# An antibody Fv against a Zixibacteria monooxygenase

The target was antibiotic biosynthesis monooxygenase from a candidate division Zixibacteria bacterium.

Target sequence: MMIPIIIRHKVNDYTSWKTEFDAFAETRKSSGEKSYRILHPSTDPNDLVLLFEWESTEKAETFLRSPELKAAMERAGVAEEPQVEFFKQVDFGKV

Starting design, numbered sequentially along each chain: VH: EVQLQESGPSLVKPSQTLSLTCSVTGDTESVKGLSWIRKFPGNKLEYMGYISADGLTSYHPSLKSRISITRDTSKNQHYLQLSSVTTEDTATYYCANELFNYWGEGTLVTVSA VL: DIVLTQSPATLSVTPGDSVSLSCRASQSRSEILHWYQQKSHESPRLLIKYASESVSGIPSRFSGSGSGTDFTLSINSVETEDFGMYFCQQSKFFLVTFGGGTKLEIK

A model of the two together, with the target as the first chain:
């Protein structure tokens, strides 16, 4: 069962960050990522909210602690320590 | 089943380098990256650092000037070096996998003149 | 930086008592909290993962609860084999922190 994860952090420049985010895609996939959605407040395009679905909590913890992720965030220009929260999906619907 | 076993000198003099080996045997595929943890007298645990399956390291900031974690994948061995030791480095040293669900037996290292 | 404060430092009980051990995090930014047992002359053993998730092979008398900054390990009807040290642990990215521990001892 997939685990929803939300990560929030500011970046220095979205275009530069997205280039590095895309370059890291294979590592995220092999680490258990199933999908992502990138959001930001309408007033600040560098304040990113990342909505992930991850294969398992254990794979997510391993990935989040990895020095590979630390290096990727530094290259991507992540401007602050990320906030991370694990969730349980309790409902879903289309209207 | 996987086993982790620490080995190395039990006594080290101040200012010298503490060197330990962690040997991984059995189901070695279940241990990809490896962490070092120590327990001080008084039962305080300190995470020291980690080496990933790809050989990248992450160190506790308080130790980063003195610590080196390396490995030899062909021998299933990981190594800890801690330089310029003092008596405050006296502790039981453990290796453990990345999620801390497999631990070595621990080895006591005493730093004394 | 996360600081994990465990209380009490020592808990003296008679076998059969039920007890609760506290772990308080200085920040609620990490969702990853685990509990370990370490008996004399043994290595730490994982008891509870992700605050409340059971671990295969661990007796059901061990349970975990809590969220945010306040976490509890409960032992229903302590057995003589349960005496020893108990640690909580959190990780936040590449930083790993252990609590100061609670010693569970026979009264």
């Amino acid at each position: 069962m997939m685990i929803p994860i939300i990560i929030r952090h500011k970046v220095n420049d979205y275009t530069s960050w997205k280039t590095e985010f895309d370059a890291f895609a294979e590592t995220r996939k092999s680490s258990g990522e199933k999908s992502y959605r990138i959001l930001h407040p309408s007033t600040d395009p560098n304040d990113l909210v990342l909505l992930f679905e991850w294969e398992s909590t254990e794979k997510a913890e391993t990935f989040l602690r990895s020095p590979e992720l630390k290096a990727a965030m530094e290259r991507a220009g992540v401007a602050e320590e990320p906030q991370v929260e694990f969730f349980k999906q309790v409902d879903f619907g289309k209207v | 089943e996987v086993q982790l076993q620490e080995s190395g000198p039990s006594l080290v003099k101040p200012s010298q380098t503490l060197s330990l080996t962690c040997s991984v045997t059995g189901d070695t595929e279940s241990v990809k990256g490896l962490s070092w943890i120590r327990k001080f007298p008084g039962n305080k645990l300190e995470y020291m650092g980690y080496i990933s399956a790809d050989g990248l390291t992450s160190y506790h900031p308080s130790l980063k000037s003195r610590i080196s974690i390396t490995r030899d994948t062909s021998k299933n061995q990981h190594y800890l070096q801690l330089s310029s030791v003092t008596t405050e480095d006296t502790a039981t040293y453990y290796c453990a996998n990345e999620l801390f669900n497999y631990w070595g037996e621990g080895t006591l290292v005493t730093v004394s003149a | 930086d996360i600081v994990l404060t465990q209380s009490p430092a020592t808990l003296s009980v008679t076998p059969g008592d039920s007890v609760s051990l506290s772990c308080r995090a200085s920040q609620s930014r990490s969702e990853i909290l685990h509990w370990y047992q370490q008996k004399s002359h043994e290595s730490p053993r994982l008891l509870i993962k992700y605050a409340s998730e059971s671990v295969s092979g661990i007796p059901s008398r061990f349970s975990g609860s809590g969220s945010g900054t306040d976490f509890t390990l409960s032992i229903n009807s302590v057995e003589t084999e349960d005496f020893g040290m108990y640690f909580c642990q959190q990780s936040k990215f590449f930083l790993v922190t252990f609590g100061g521990g609670t010693k569970l001892e026979i009264k």

All structures and binding effects were computed, not measured.

## Step 1: VH L99E, VL F93S

VH L99 (CDR-H3) lay against target E58 and E61, and VL F93 (CDR-L3) against target L64, L69, P82 and V84. With both substitutions, engagement was predicted to be impaired, so the starting sequence remained the working design.

VH E99 brought a negative charge near target E58, while VL S93 only grazed the target. Repulsion and lost hydrophobic packing were both plausible causes.

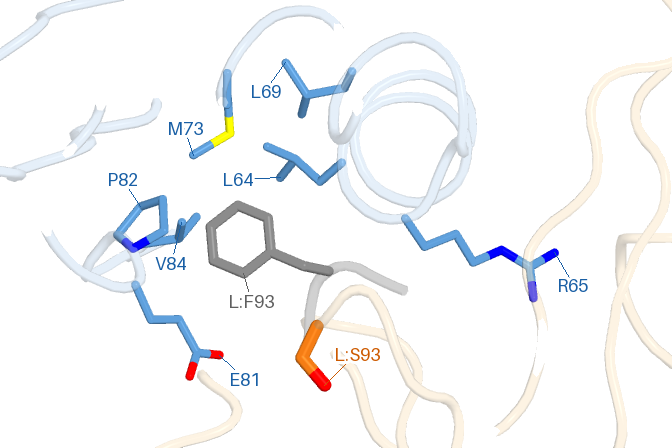
VL F93S near target L64, L69, P82 and V84, with the old side chain gray, the new orange and target residues blue. Each close-up shows one of several predicted models, with close polar atoms joined by dashes; the text follows the consensus of the predictions, so the two can differ.

## Step 2: VL E53Y, VL V96T

VL E53 (CDR-L2) sat near the like-charged target E58, and VL V96 (CDR-L3) touched target R65. Predicted affinity after these substitutions stood below that of the working design, and both were dropped.

VL Y53 brushed target K88, and VL T96 hydrogen-bonded to target R65. VL S91 lost its hydrogen bond to target E61, which may have outweighed the relief from repulsion.

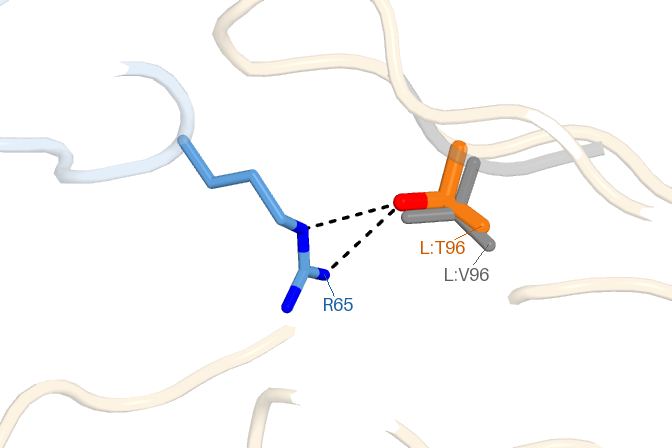
VL V96T beside target R65.

## Step 3: VH S58D

VH S58 (CDR-H2) rested on target P67. The computed verdict on aspartate was essentially unchanged binding, leaving the working design as it was.

VH D58 kept that contact and formed a salt bridge with target K70. The cost of desolvating the charges may have offset their attraction.

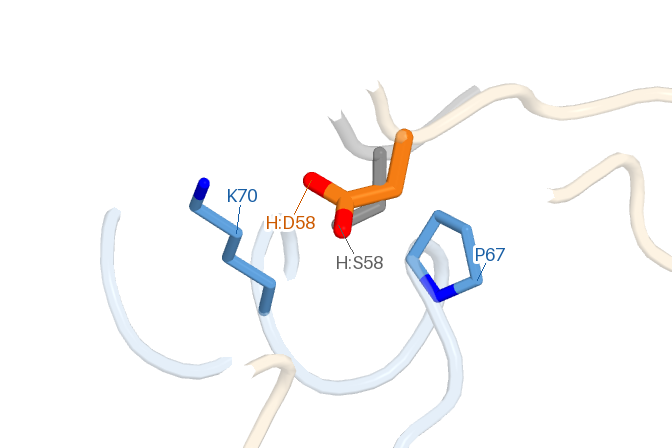
VH S58D with target P67 and K70.

## Step 4: VH N101E

VH N101 (CDR-H3) had no stable contact with the target. The predicted consequence of glutamate was roughly preserved binding, and it was not adopted.

The new side chain found no partner either, which probably explained the result.

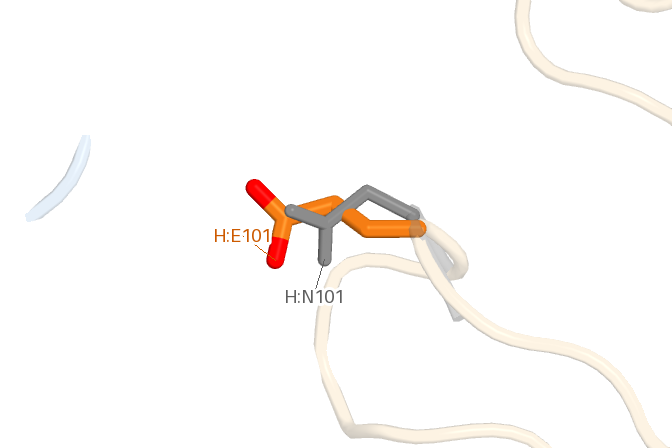
VH N101E, with no target residue close enough to draw.

## Step 5: VH S58D, VL F94W

VH S58 touched target P67, and VL F94 (CDR-L3) leaned on target K70. Together, the substitutions increased the binder's predicted affinity and entered the working design.

VH D58 again paired with target K70, while VL W94 spread across target R65, L69, K70 and M73. Since the aspartate alone had made little difference, the larger indole probably supplied the gain, though cooperation between the two remained possible.

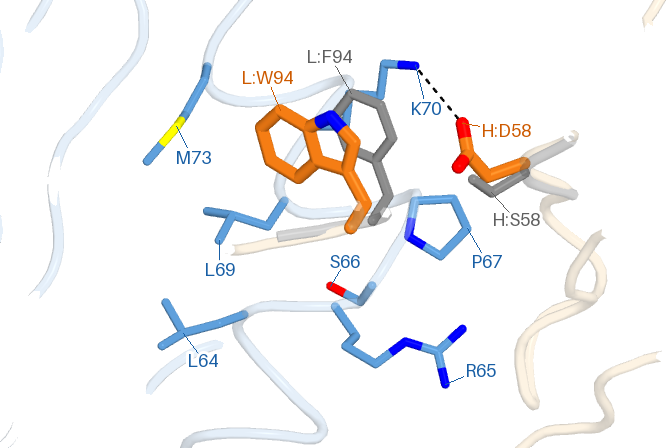
VL F94W and VH S58D among target R65, P67, L69, K70 and M73.

## Step 6: VH T57A

VH T57 (CDR-H2) only skimmed target P67. For alanine, the computed call was improved binding relative to the working design, and it was carried forward.

VH A57 touched the same proline just as lightly, so the contacts did not explain the gain.

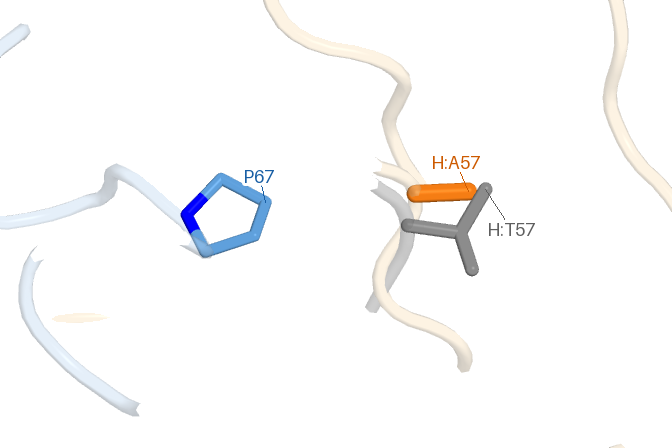
VH T57A beside target P67.

## Step 7: VH L99V, VH F100I

In CDR-H3, VH L99 contacted target E58 and E61, and VH F100 lay on target R65. If the binder took on this pair, its engagement was expected to suffer, so neither was kept.

VH I100 still reached target R65, but VH V99 made only glancing contacts, and VH Y47 lost a hydrogen bond to that arginine. The smaller, β-branched side chains perhaps filled the site less well.

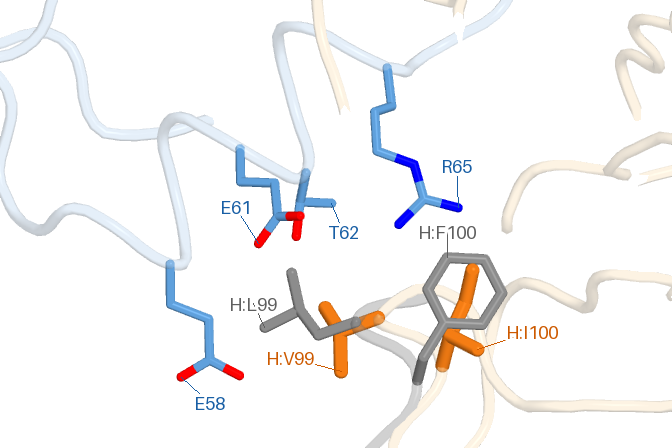
VH L99V and VH F100I with target E58, E61, T62 and R65.

## Step 8: VL K92L, VL F93L

In CDR-L3, VL K92 formed a salt bridge with target E81 and a hydrogen bond with target Q83. VL F93 covered a patch including target L64, L69, M73 and V84. Modelled affinity with both leucines stood above that of the working design, and they were adopted.

VL L92 settled against target V84 and F86, and VL L93 against target L64, E81 and V84. VL S30 also gained packing and a hydrogen bond at target F86. Better coverage of this hydrophobic strand plausibly outweighed the lost polar contacts, though neither substitution was tested alone.

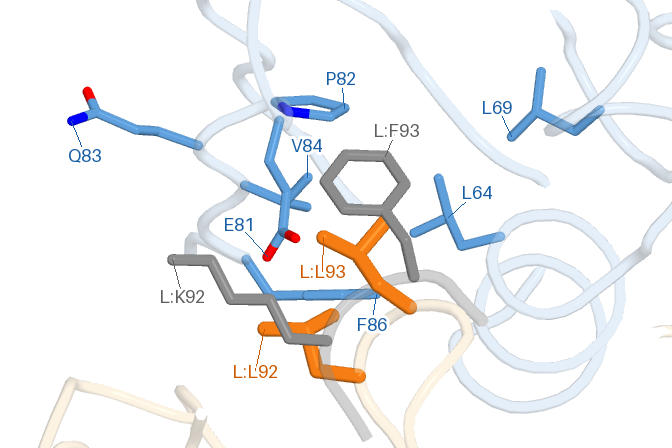
VL K92L and VL F93L near target L64, E81, V84 and F86.

## Step 9: VL E31I

VL E31 (CDR-L1) lightly touched target F86 and K88. The verdict on isoleucine was reduced predicted binding, and it was discarded.

VL I31 made no lasting contact, and VL S30 lost its hydrogen bond to the target F86 backbone. The substitution may have shifted the loop.

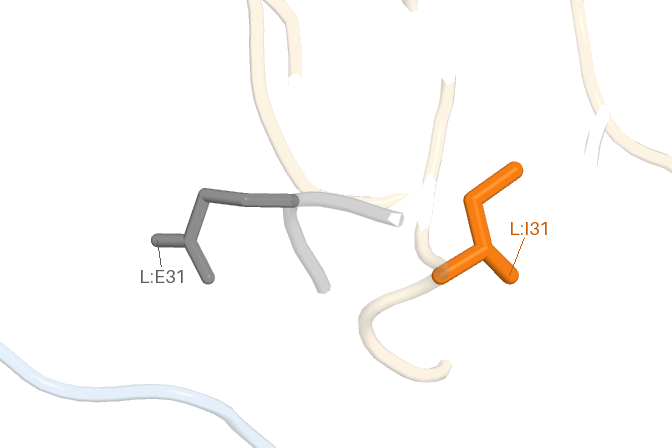
VL E31I, with the old binder overlaid on the new pose and no target residue close enough to draw.

## Step 10: VH L34V, VH A53S

Neither VH L34 (CDR-H1) nor VH A53 (CDR-H2) consistently touched the target. The modelled consequence of replacing them was similar binding, and the working design stayed.

Both new residues also lacked stable contacts, suggesting that conservative changes were tolerated here.

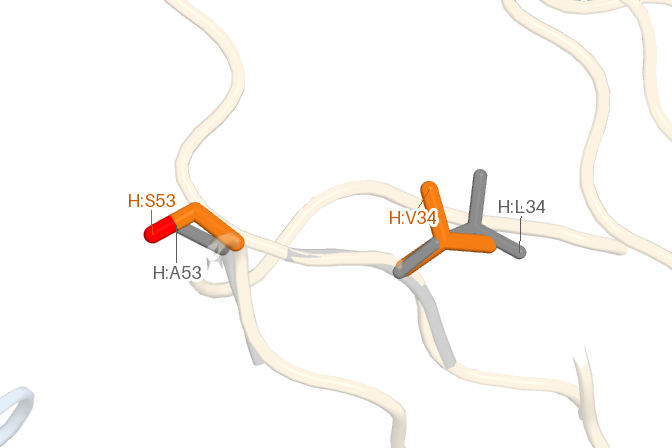
VH L34V and VH A53S, with no target residue in drawing range.

## Step 11: VH E98D

VH E98 (CDR-H3) hydrogen-bonded through its backbone to target R65. Shortening it to aspartate scarcely altered the binder's predicted affinity, and glutamate was retained.

VH D98 made the same bond, which apparently did not depend on side-chain length.

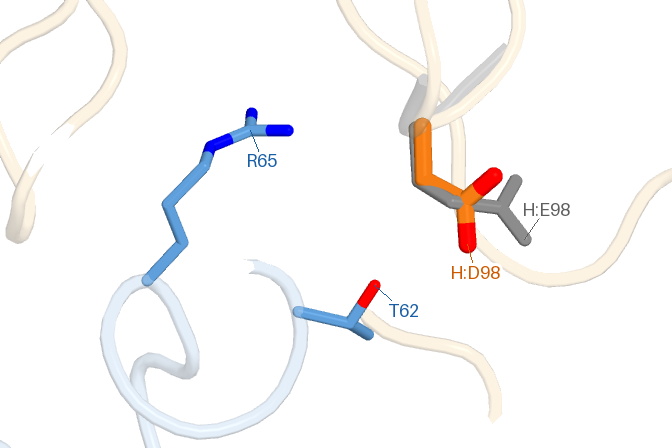
VH E98D beside target T62 and R65.

## Step 12: VL S28A, VL S30A

In CDR-L1, VL S28 grazed target E85, while VL S30 lay against target F86 and hydrogen-bonded to its backbone. The computed call for the alanines was weakened binding, so both serines stayed.

VL A28 lost contact, VL A30 only brushed the strand, and VL L92 came off target F86. Removing the VL S30 hydroxyl was a likely cause, though not isolated.

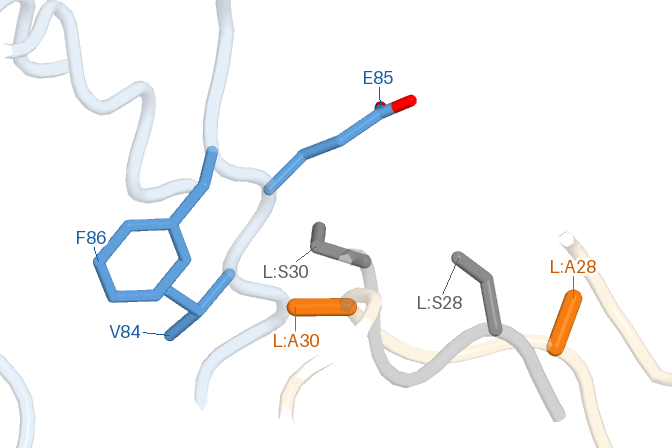
VL S28A and VL S30A with target V84, E85 and F86.

## Step 13: VH F100L, VL S91T

VH F100 rested on target R65, and VL S91 (CDR-L3) hydrogen-bonded to target E61. With these substitutions, engagement was predicted to be severely impaired, and they were rejected.

VH L100 had no steady partner, VL T91 lacked the hydrogen bond, and VL L92 left target V84 and F86. Disturbing the central contacts may have loosened neighbouring ones.

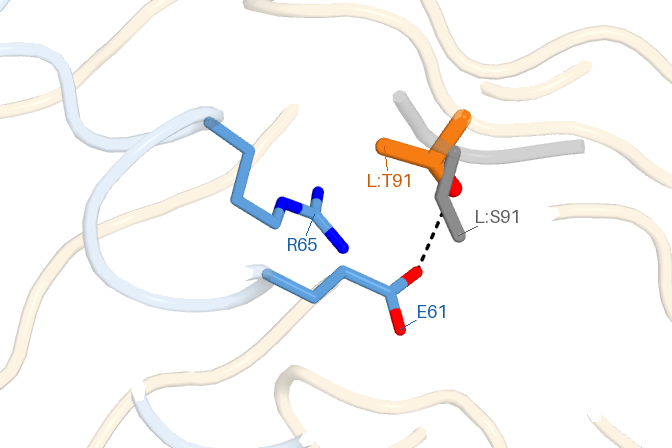
VL S91T near target E61 and R65.

## Step 14: VH L56P, VH D58I

In CDR-H2, VH L56 touched target P67 and E68, while VH D58 touched target P67 and formed its salt bridge with target K70. Predicted affinity afterwards stood about level with that of the working design, which was retained.

Both new residues contacted target P67, VH I58 lay along target K70, and the VH G55 backbone hydrogen-bonded to target E68. These contacts seemingly made the salt bridge dispensable.

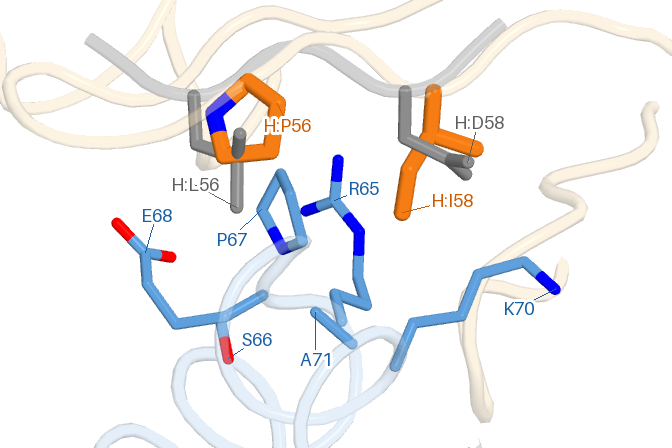
VH L56P and VH D58I with target P67, E68 and K70.

## Step 15: VL S30W, VL I32N

In CDR-L1, VL S30 hydrogen-bonded to the target F86 backbone, and VL I32 spanned target E61 and F86. The computed verdict on the pair was greatly reduced binding, and neither was kept.

VL W30 lay on target V84 and E85 without that bond, while VL N32 scarcely reached target F86. The added bulk apparently could not replace the hydrogen bond and the isoleucine's packing.

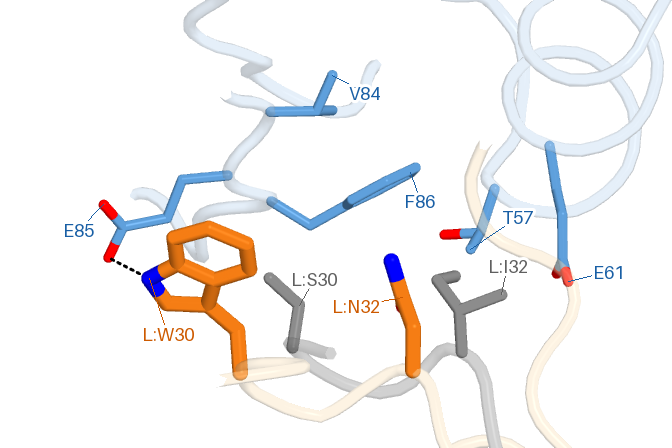
VL S30W and VL I32N near target E61, V84, E85 and F86.

## Step 16: VH K32H, VH E98D

VH K32 (CDR-H1) had no regular target contact, and the VH E98 backbone bonded to target R65. The substitutions left the binder's predicted affinity about the same and were not adopted.

VH H32 remained unengaged and VH D98 kept the backbone bond, consistent with an interface that had changed little.

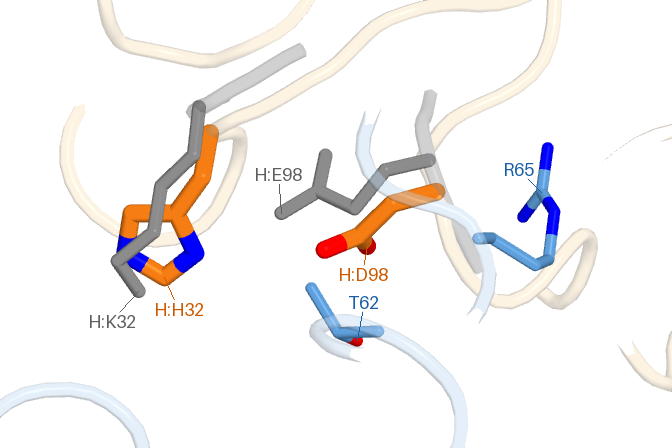
VH K32H and VH E98D, with target T62 and R65.

## The final design

The best design came from step 8 and carried VH T57A and S58D with VL K92L, F93L and F94W. Its predicted binding was far better than the starting design's, and its interface was modelled with confidence.

Final sequence: VH: EVQLQESGPSLVKPSQTLSLTCSVTGDTESVKGLSWIRKFPGNKLEYMGYISADGLADYHPSLKSRISITRDTSKNQHYLQLSSVTTEDTATYYCANELFNYWGEGTLVTVSA VL: DIVLTQSPATLSVTPGDSVSLSCRASQSRSEILHWYQQKSHESPRLLIKYASESVSGIPSRFSGSGSGTDFTLSINSVETEDFGMYFCQQSLLWLVTFGGGTKLEIK

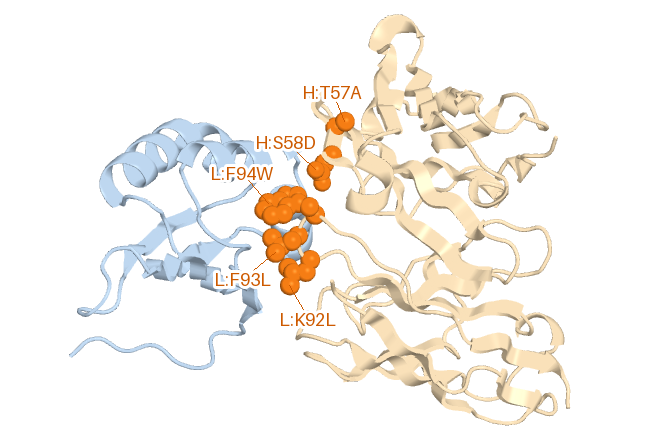
The final complex, with the target pale blue, the binder pale orange and side chains that differ from the start as orange spheres.

## What this target wants from a binder

The predictions favored broad nonpolar coverage from CDR-L3. Tryptophan at VL 94 covered target R65, L69, K70, M73 and P82 and hydrogen-bonded to the target backbone. Paired leucines at VL 92 and 93 covered target L64, V84 and F86.

They also favored precisely placed polar groups. VL H34, Y50 and S91 hydrogen-bonded to target E61, and VL S30 to the target F86 backbone. Around these, the preferred design kept hydrophobic VL I32 and VH L99, with VH F100 and VL V96 against target R65. CDR-H2 covered target P67 more permissively: VH 58 did not need a charge, and alanine was favored at VH 57 for reasons that remained unclear.

Mostly on the evidence of paired substitutions, the predictions argued against adding an acid beside target E58, shrinking VH L99 and F100, making VL 32 or 93 small and polar, or replacing VL S30 or S91. Isoleucine at VL 31 was disfavored on its own.